Designing a minibinder against Mini-ribonuclease 3

The target was Mini-ribonuclease 3 from Clostridia, or possibly one domain of it. The site was a mostly helical surface, with hydrophobic side chains set among polar and charged ones and loops along its edge. Every structure and binding effect described here came from a prediction model, so each is presumably a reasonable guess, and none was measured.

The target sequence was: MDYVPSVSRIITADVARQMNPLVLAFIGDSVQTLYVRTRLAAGASEKSGMLHIKVSREICATAQADAAENLLEQFTEQEKDIYMRARNSKTRSAAKNADIIDYHKASGFEAVIGYLYLTGEHERLHYLLTHTKGEL

The starting binder, 74 residues long, was: DDDDAIEVEAELMEAAEIFLRAYERHRNDPAAEELMEEFLEFADEFTYYRDQGDHEGMREAIADFVRDLERIVQ

Predicted starting complex, target first:
Amino acid sequence: MDYVPSVSRIITADVARQMNPLVLAFIGDSVQTLYVRTRLAAGASEKSGMLHIKVSREICATAQADAAENLLEQFTEQEKDIYMRARNSKTRSAAKNADIIDYHKASGFEAVIGYLYLTGEHERLHYLLTHTKGEL
Amino acid sequence: DDDDAIEVEAELMEAAEIFLRAYERHRNDPAAEELMEEFLEFADEFTYYRDQGDHEGMREAIADFVRDLERIVQ
Repeated sequence: MDYVPSVSRIITADVARQMNPLVLAFIGDSVQTLYVRTRLAAGASEKSGMLHIKVSREICATAQADAAENLLEQFTEQEKDIYMRARNSKTRSAAKNADIIDYHKASGFEAVIGYLYLTGEHERLHYLLTHTKGEL
Repeated sequence: DDDDAIEVEAELMEAAEIFLRAYERHRNDPAAEELMEEFLEFADEFTYYRDQGDHEGMREAIADFVRDLERIVQ
């Protein structure tokens, strides 16, 4: 069973590339969250509250930043452009410690996911969502 | 609990689709700026409820957002 959300082209690639990167990141966060929750719930492994902990570990900013680092060399030119635009976007809150780097990278990752979802790139979306941990 | 979280994310994605189609249709007129401002306000409100684990608040934010989109493009 493929738990990656089904996609149809909602907007064109040109529109998506011109979109506010915060919009792409916000949507991409939801796309990844839906994928992770559905996949882990289908595992039918948890009876207590462990499921939400496992979900949180997979989708937290540090995990998303790690996913971006694992996938960076595999991003297409367009994916890299989206990632960099979103990563370099000005945040509304100032972080005072090292996790600000993770927040920026996480926003970049989420924006790529949002871009692929909205433009109907199902095979790339599937690949990135299923390879977040890198090849070990 | 977990079923609610999955349902809310699906509802968010449906609302986002509504926003994007309206934004693309109207991107060359003044409504586009208003639609974007509404989305960004919604995103902040939704994130607040999500951080509280308040799925009812998240759903209310989605419903209000969709209603506001309809108002803007009438």

The binder laid its first two helices across the site. The first ran from the target's Leu51 and Arg37, past Ser30, to Met19, while the second covered the target's Val23 and Phe26. Each variant carried one or two swaps in the binder and was compared with the parent, meaning the best design up to that point.

The first variant combined Arg21 to Leu with Ala43 to Pro. Arg21, in the first helix, only grazed the target's Arg9 and Ile10, while Ala43, in the second, rested on the target's Phe26. The calculation strongly disfavored the pair and could not place the binder with confidence. Proline lacks the backbone hydrogen that a helix needs, so it was the likelier cause, though the swaps were not separated.

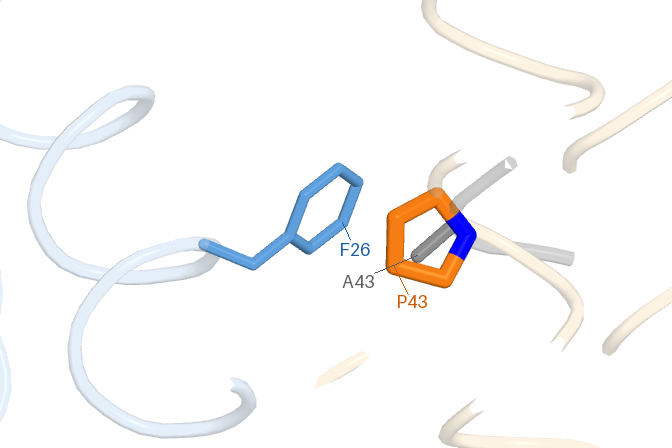
Ala43 to Pro is shown near target Phe26, with the variant laid onto the parent's pose, the old side chain gray, the new one orange and target residues blue. These views use one predicted model apiece and draw its polar contacts as dashes; the text follows the consensus of the predictions, so the two can differ.

Next came Ala5 to Gly with Arg27 to Ala. Ala5, early in the first helix, lay against the target's Arg37, and Arg27, in a loop, brushed the target's Val15. Predicted affinity was about the same, and the parent stayed. Glycine hardly reached Arg37 and the new alanine made no lasting contact, so this parent apparently depended little on either contact.

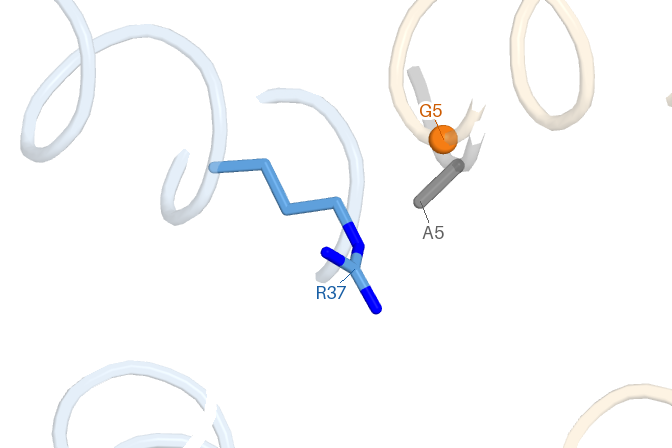
Ala5 to Gly is shown beside target Arg37.

Asp4 to Glu lengthened a first-helix side chain that had no regular partner on the target. The calculation had no real preference, and the swap was dropped. Glutamate kept the charge and also found no partner, which probably explained the indifference, although binder Met36 slipped off the target's Asn20.

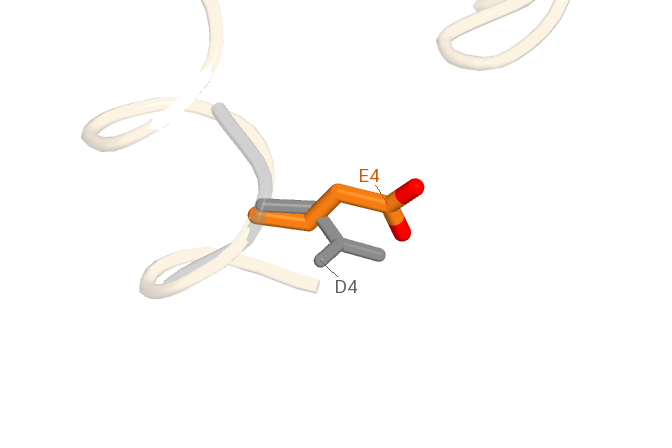
Asp4 to Glu is shown, with no target residue close enough to draw.

Another variant paired Ala16 to Tyr with Phe39 to Trp. Ala16, in the first helix, touched the target's Ile27, and Phe39, in the second, sat on the target's Val23 and Phe26. By the model, this variant was far less likely to bind, and no reliable complex emerged. Both swaps added bulk over the same hydrophobic patch, and either could have overfilled it.

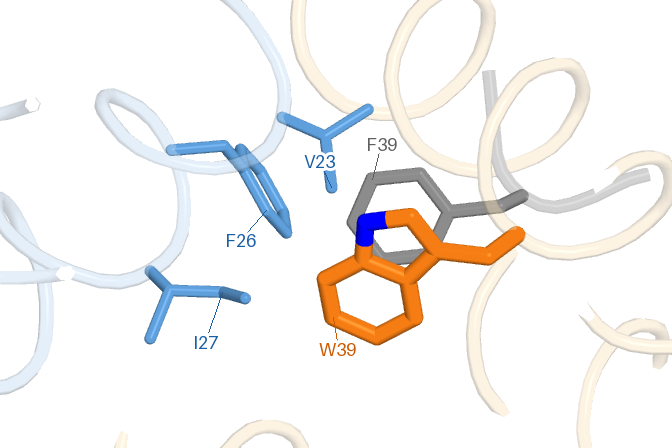
Phe39 to Trp is shown with target Val23, Phe26 and Ile27.

Glu9 to Asp shortened a first-helix residue that hydrogen-bonded to the target's Ser30 and lay against Ser30, Thr33 and Leu34. The swap was computed to be unfavorable. Aspartate kept touching Leu34 and formed a salt bridge with the target's Arg37, but gave up Ser30 and Thr33. Binder Ile6 and Ala16 also lost packing, while Phe39 gained the target's Ile27. The salt bridge apparently did not repay the losses.

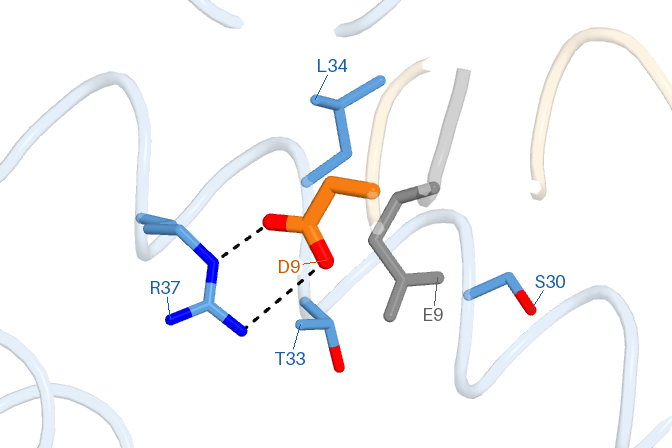
Glu9 to Asp is shown with target Ser30, Thr33, Leu34 and Arg37.

Still on the starting design, Glu9 to Asp was then combined with Asp2 to Met. Asp2, at the tip of the first helix, lay against the target's Leu51. Predicted affinity was higher, and this variant became the parent, carrying both swaps forward. Met2 spread over the target's Arg37, Leu51 and His52 and made a backbone hydrogen bond with Ser48, while Asp9 again paired with Arg37. Since Asp9 alone had been disfavored, the gain pointed to methionine, whose flexible, nonpolar chain probably suited this corner better than a short, charged one.

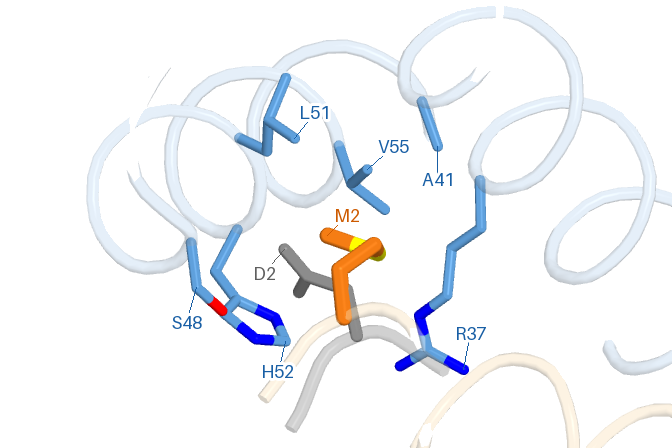
Asp2 to Met is shown with target Arg37, Ser48, Leu51 and His52.

On this new parent, Phe39 to Leu replaced the ring lying on the target's Val23 and Phe26. The swap was predicted to weaken binding sharply, leaving the binder without a convincing position. Leucine is also hydrophobic, so the patch seemed to need the size and flat face of phenylalanine as well.

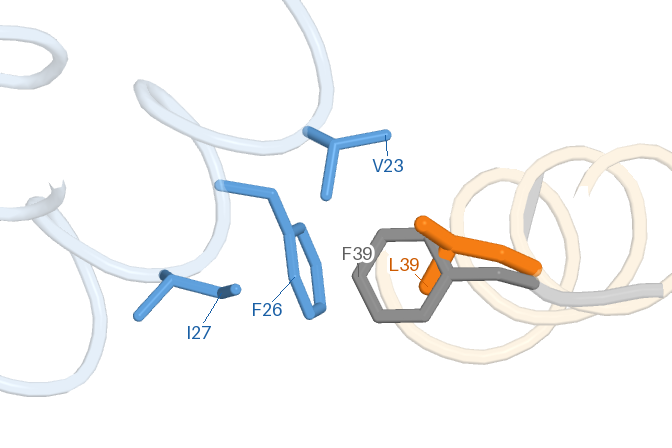
Phe39 to Leu, laid onto the parent's pose, is shown with target Val23, Phe26 and Ile27.

Ile6 to Thr came together with Phe46 to Trp. Ile6, in the first helix, leaned on the target's Arg37 and Thr38, and Phe46, in the second, on the target's Phe26. The pair was computed to be highly unfavorable. Tryptophan still met Phe26, but threonine scarcely reached Arg37, and binder Met2 and Asp9 lost some packing too. The smaller, more polar residue may have loosened that end of the helix, though tryptophan could have contributed.

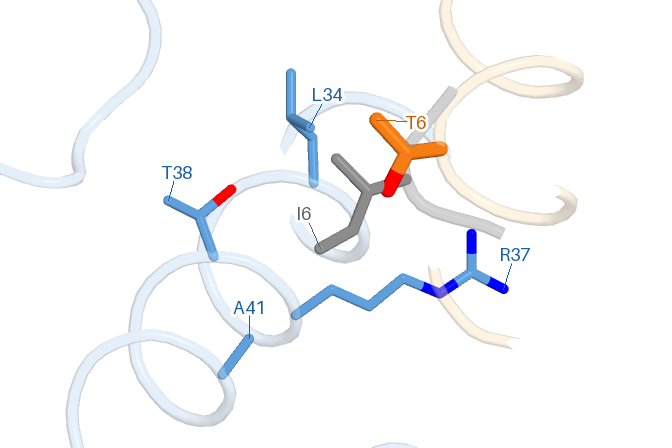
Ile6 to Thr is shown with target Leu34, Arg37, Thr38 and Ala41.

Met2 to Gln changed the residue that covered the target's Arg37, Leu51 and His52. Predicted affinity was much lower. Glutamine kept only Arg37, and the hydrogen bond to the target's Ser48 disappeared. The two side chains are similar in length, so nonpolar character was probably what mattered here.

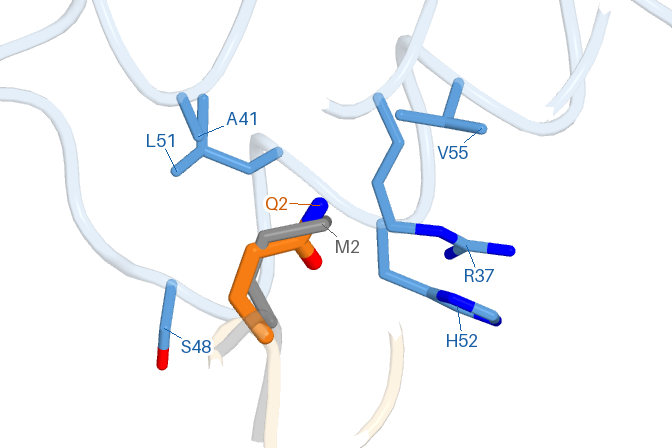
Met2 to Gln is shown with target Arg37, Ser48, Leu51 and His52.

The next variant joined Asp9 to Met with Leu12 to Phe. Asp9 touched the target's Leu34 and paired with Arg37, and Leu12, a turn further along, rested on the target's Phe26 and Ser30. The calculation disfavored it heavily. Met9 lay on the target's Ser30, Thr33 and Leu34 with no salt bridge, and both Phe12 and binder Phe42 lost the target's Phe26. Binder Asp44 gained a salt bridge to the target's Arg92, but the missing charge at position 9, crowding near Phe26, or both apparently outweighed it.

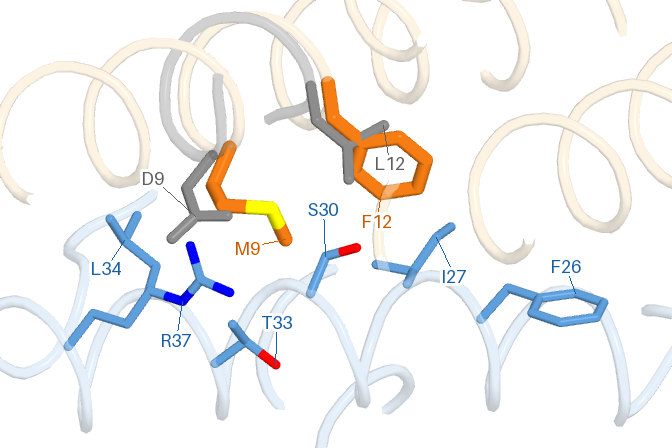
Asp9 to Met and Leu12 to Phe are shown with target Phe26, Ser30, Thr33, Leu34 and Arg37.

Asp1 to Glu was tried with Ile6 to Val. Asp1, at the binder's free end, skimmed the target's Ser48 and His52, while Ile6 met the target's Arg37 and Thr38. The model judged this variant much less likely to bind. Glu1 had no stable contact, and valine kept Arg37 but lost Thr38. As with threonine, a shorter residue at position 6 may have been costly, but neither was tested alone.

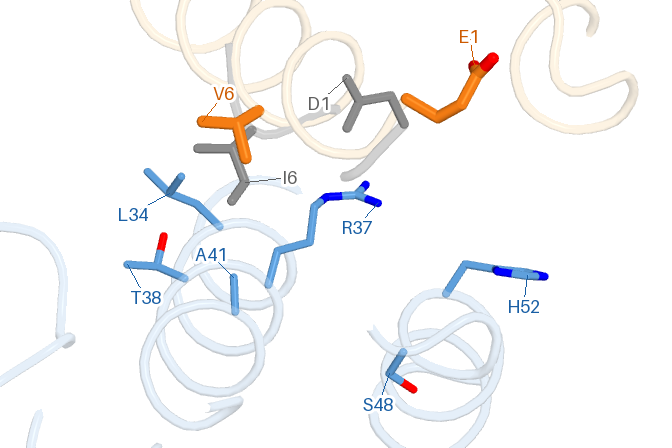
Ile6 to Val and Asp1 to Glu are shown with target Arg37, Thr38, Ser48 and His52.

Ala5 to Asn put a larger, polar group where alanine touched the target's Arg37. Predicted binding was essentially unchanged, so the parent was kept. Asparagine still lay on Arg37, suggesting there was room for it. Further along, binder Glu17 gained hydrogen bonds to the target's Ser8 and binder Leu20 lost the target's Ile27, with no net benefit.

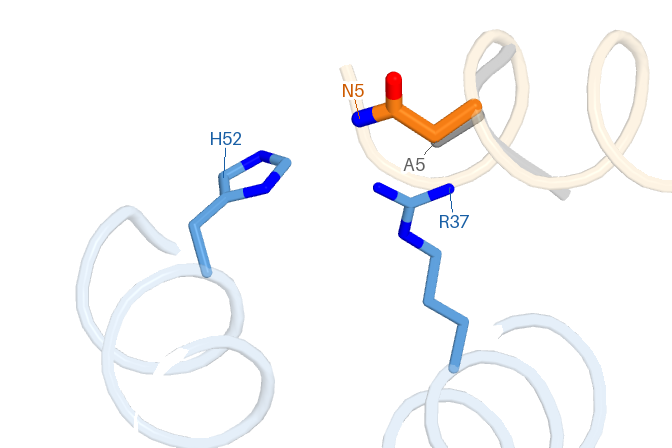
Ala5 to Asn is shown with target Arg37 and His52.

Leu20 to Gln was combined with Arg50 to Lys. Leu20, in the first helix, nestled against the target's Met19, Ile27 and Leu118, and Arg50, in the second, formed a salt bridge with the target's Asp29. These swaps were predicted to weaken binding greatly, and the placement became uncertain. Lysine kept the positive charge, so a polar amide among hydrophobic neighbors was the more obvious suspect, although arginine's reach may also have mattered.

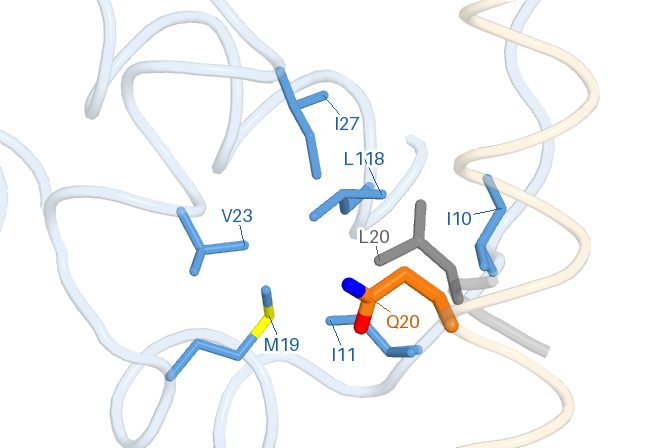
Leu20 to Gln is shown with target Met19, Val23, Ile27 and Leu118.

Phe39 to Pro returned to the position over the target's Val23 and Phe26. Predicted affinity was far lower, and the model settled on no dependable arrangement. Proline removed the aromatic ring, as leucine had, and probably disturbed the second helix too.

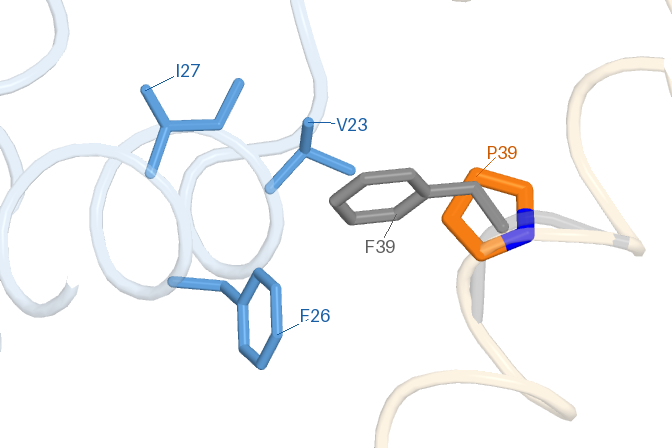
Phe39 to Pro, laid onto the parent's pose, is shown with target Val23, Phe26 and Ile27.

Tyr23 to Phe removed the hydroxyl from a ring that sat late in the first helix, against the target's Met19. The calculation favored the swap, and this variant became the parent, keeping Met2 and Asp9. Phe23 now lay on the target's Val15 and Gln18 as well as Met19, probably because a wholly nonpolar ring could settle closer. Binder Glu17 also gained hydrogen bonds to the target's Ser8, and binder Leu20 lost the target's Ile27. Both shifts had accompanied Asn5 without benefit, so the ring's own packing was the likelier explanation.

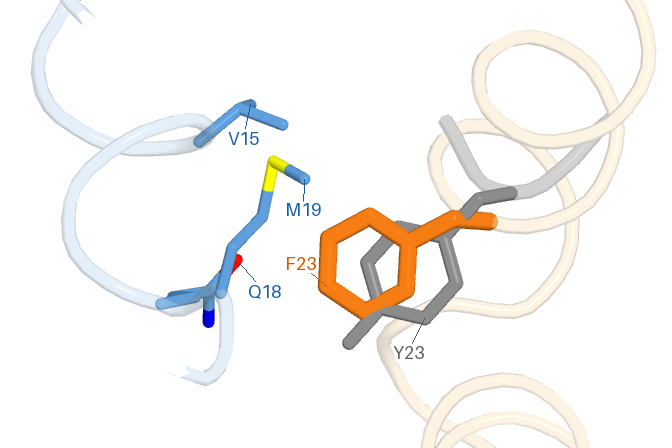
Tyr23 to Phe is shown with target Val15, Gln18 and Met19.

On that parent, Arg21 to Gln was paired with Phe39 to Leu. Arg21 only just reached the target's Arg9, whereas Phe39 now covered the target's Val23, Phe26 and Ile27. The combination was computed to be very unfavorable, with no trustworthy complex. Leu39 had done the same alone, so it probably sufficed, and little could be learned about position 21.

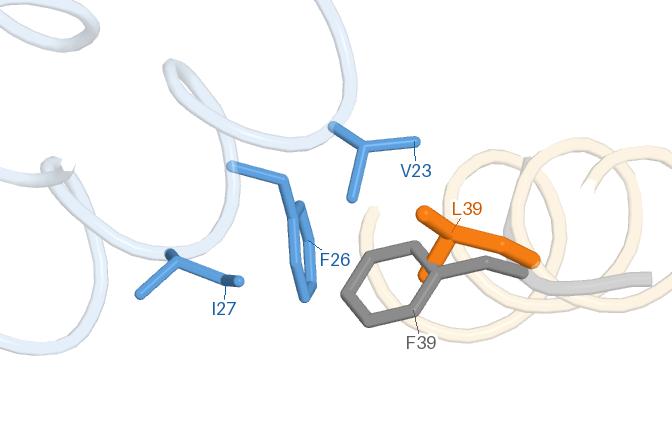
Phe39 to Leu, laid onto the parent's pose, is shown with target Val23, Phe26 and Ile27.

Phe39 to Leu was also tried with Phe46 to Tyr, changing two rings that shared the target's Phe26. By the model, binding was again far less likely, and the binder could not be placed reliably. The tyrosine offered no rescue, and its own effect was probably masked by the loss of Phe39.

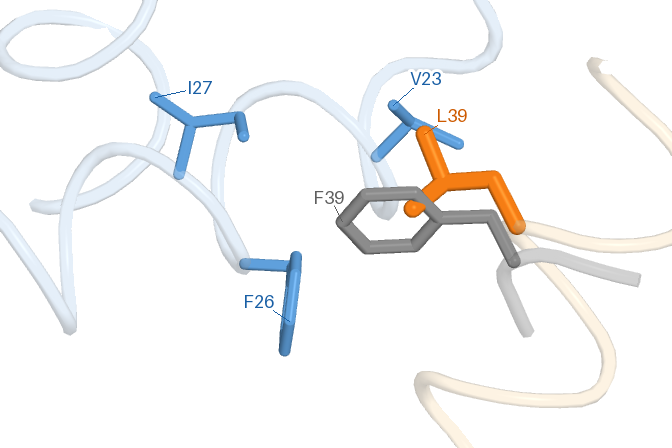
Phe39 to Leu is shown with target Val23, Phe26 and Ile27.

Ala5 to Gly then came alone, removing the methyl group that touched the target's Arg37. This time predicted affinity was much lower. Glycine again only grazed Arg37, but now binder Ile6 lost the target's Thr38, and binder Glu17 its hydrogen bonds to the target's Ser8. Glycine makes helices more flexible, which may have mattered more once Met2 was gripping the target nearby. The earlier, neutral variant had a different parent and a second swap, so that explanation remained tentative.

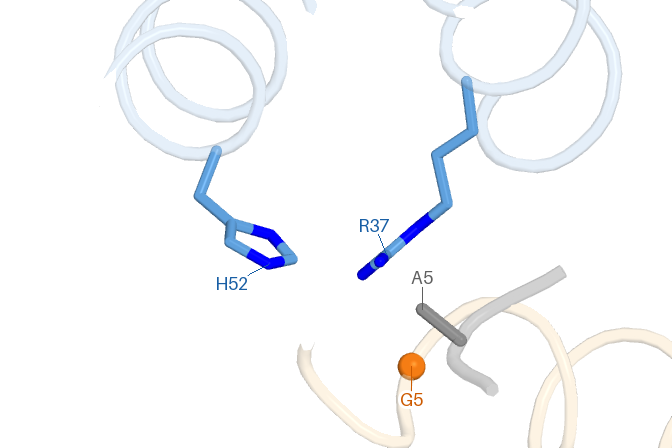
Ala5 to Gly is shown with target Arg37 and His52.

Met13 to Lys changed a residue midway along the first helix that lay on the target's Ser30, Val31 and Tyr117. It was strongly disfavored by the calculation. Lysine held no lasting contact, binder Met2 came off the target's Leu51 and His52, and binder Ile6 came off the target's Arg37. A charge was probably hard to bury here, and the disturbance seemed to spread to the helix tip.

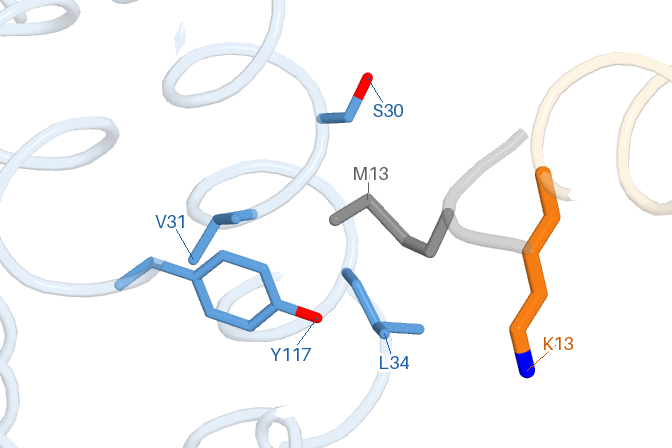
Met13 to Lys is shown with target Ser30, Val31, Leu34 and Tyr117.

The best design overall carried Asp2 to Met, Glu9 to Asp and Tyr23 to Phe. Its predicted affinity was far higher than that of the starting binder, and its interface was modelled with confidence.

Its sequence was: DMDDAIEVDAELMEAAEIFLRAFERHRNDPAAEELMEEFLEFADEFTYYRDQGDHEGMREAIADFVRDLERIVQ

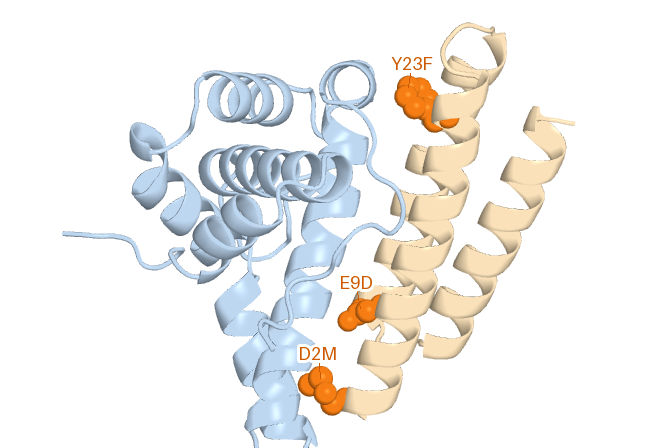
The whole final complex is shown with the target pale blue, the binder pale orange and the side chains that differ from the start as orange spheres.

For this target, the predictions favored a hydrophobic center with nonpolar anchors at both ends of the binder's first helix. At the center, they favored Phe39 over the target's Val23, Phe26 and Ile27, with binder Leu12, Phe42, Ala43 and Phe46 also gathered around Phe26. They favored Met13 against the target's Val31 and Tyr117. The anchors were a flexible, nonpolar Met2 on the target's Leu51 and His52, and a ring without a hydroxyl, Phe23, on the target's Val15, Gln18 and Met19.

Paired swaps suggested, less firmly, keeping full-sized hydrophobic side chains at binder positions 6 and 20. Salt bridges linked binder Asp9, Asp44 and Arg50 to the target's Arg37, Arg92 and Asp29, but none was shown to help by itself, and Asp9 was carried forward only alongside Met2. Binder position 4 tolerated glutamate, and position 5 asparagine. The predictions argued against losing the ring at position 39, polar or charged residues at 2 and 13, glycine at 5 in the final design, proline in the second helix and, more tentatively, extra bulk around the target's Phe26 and Ile27.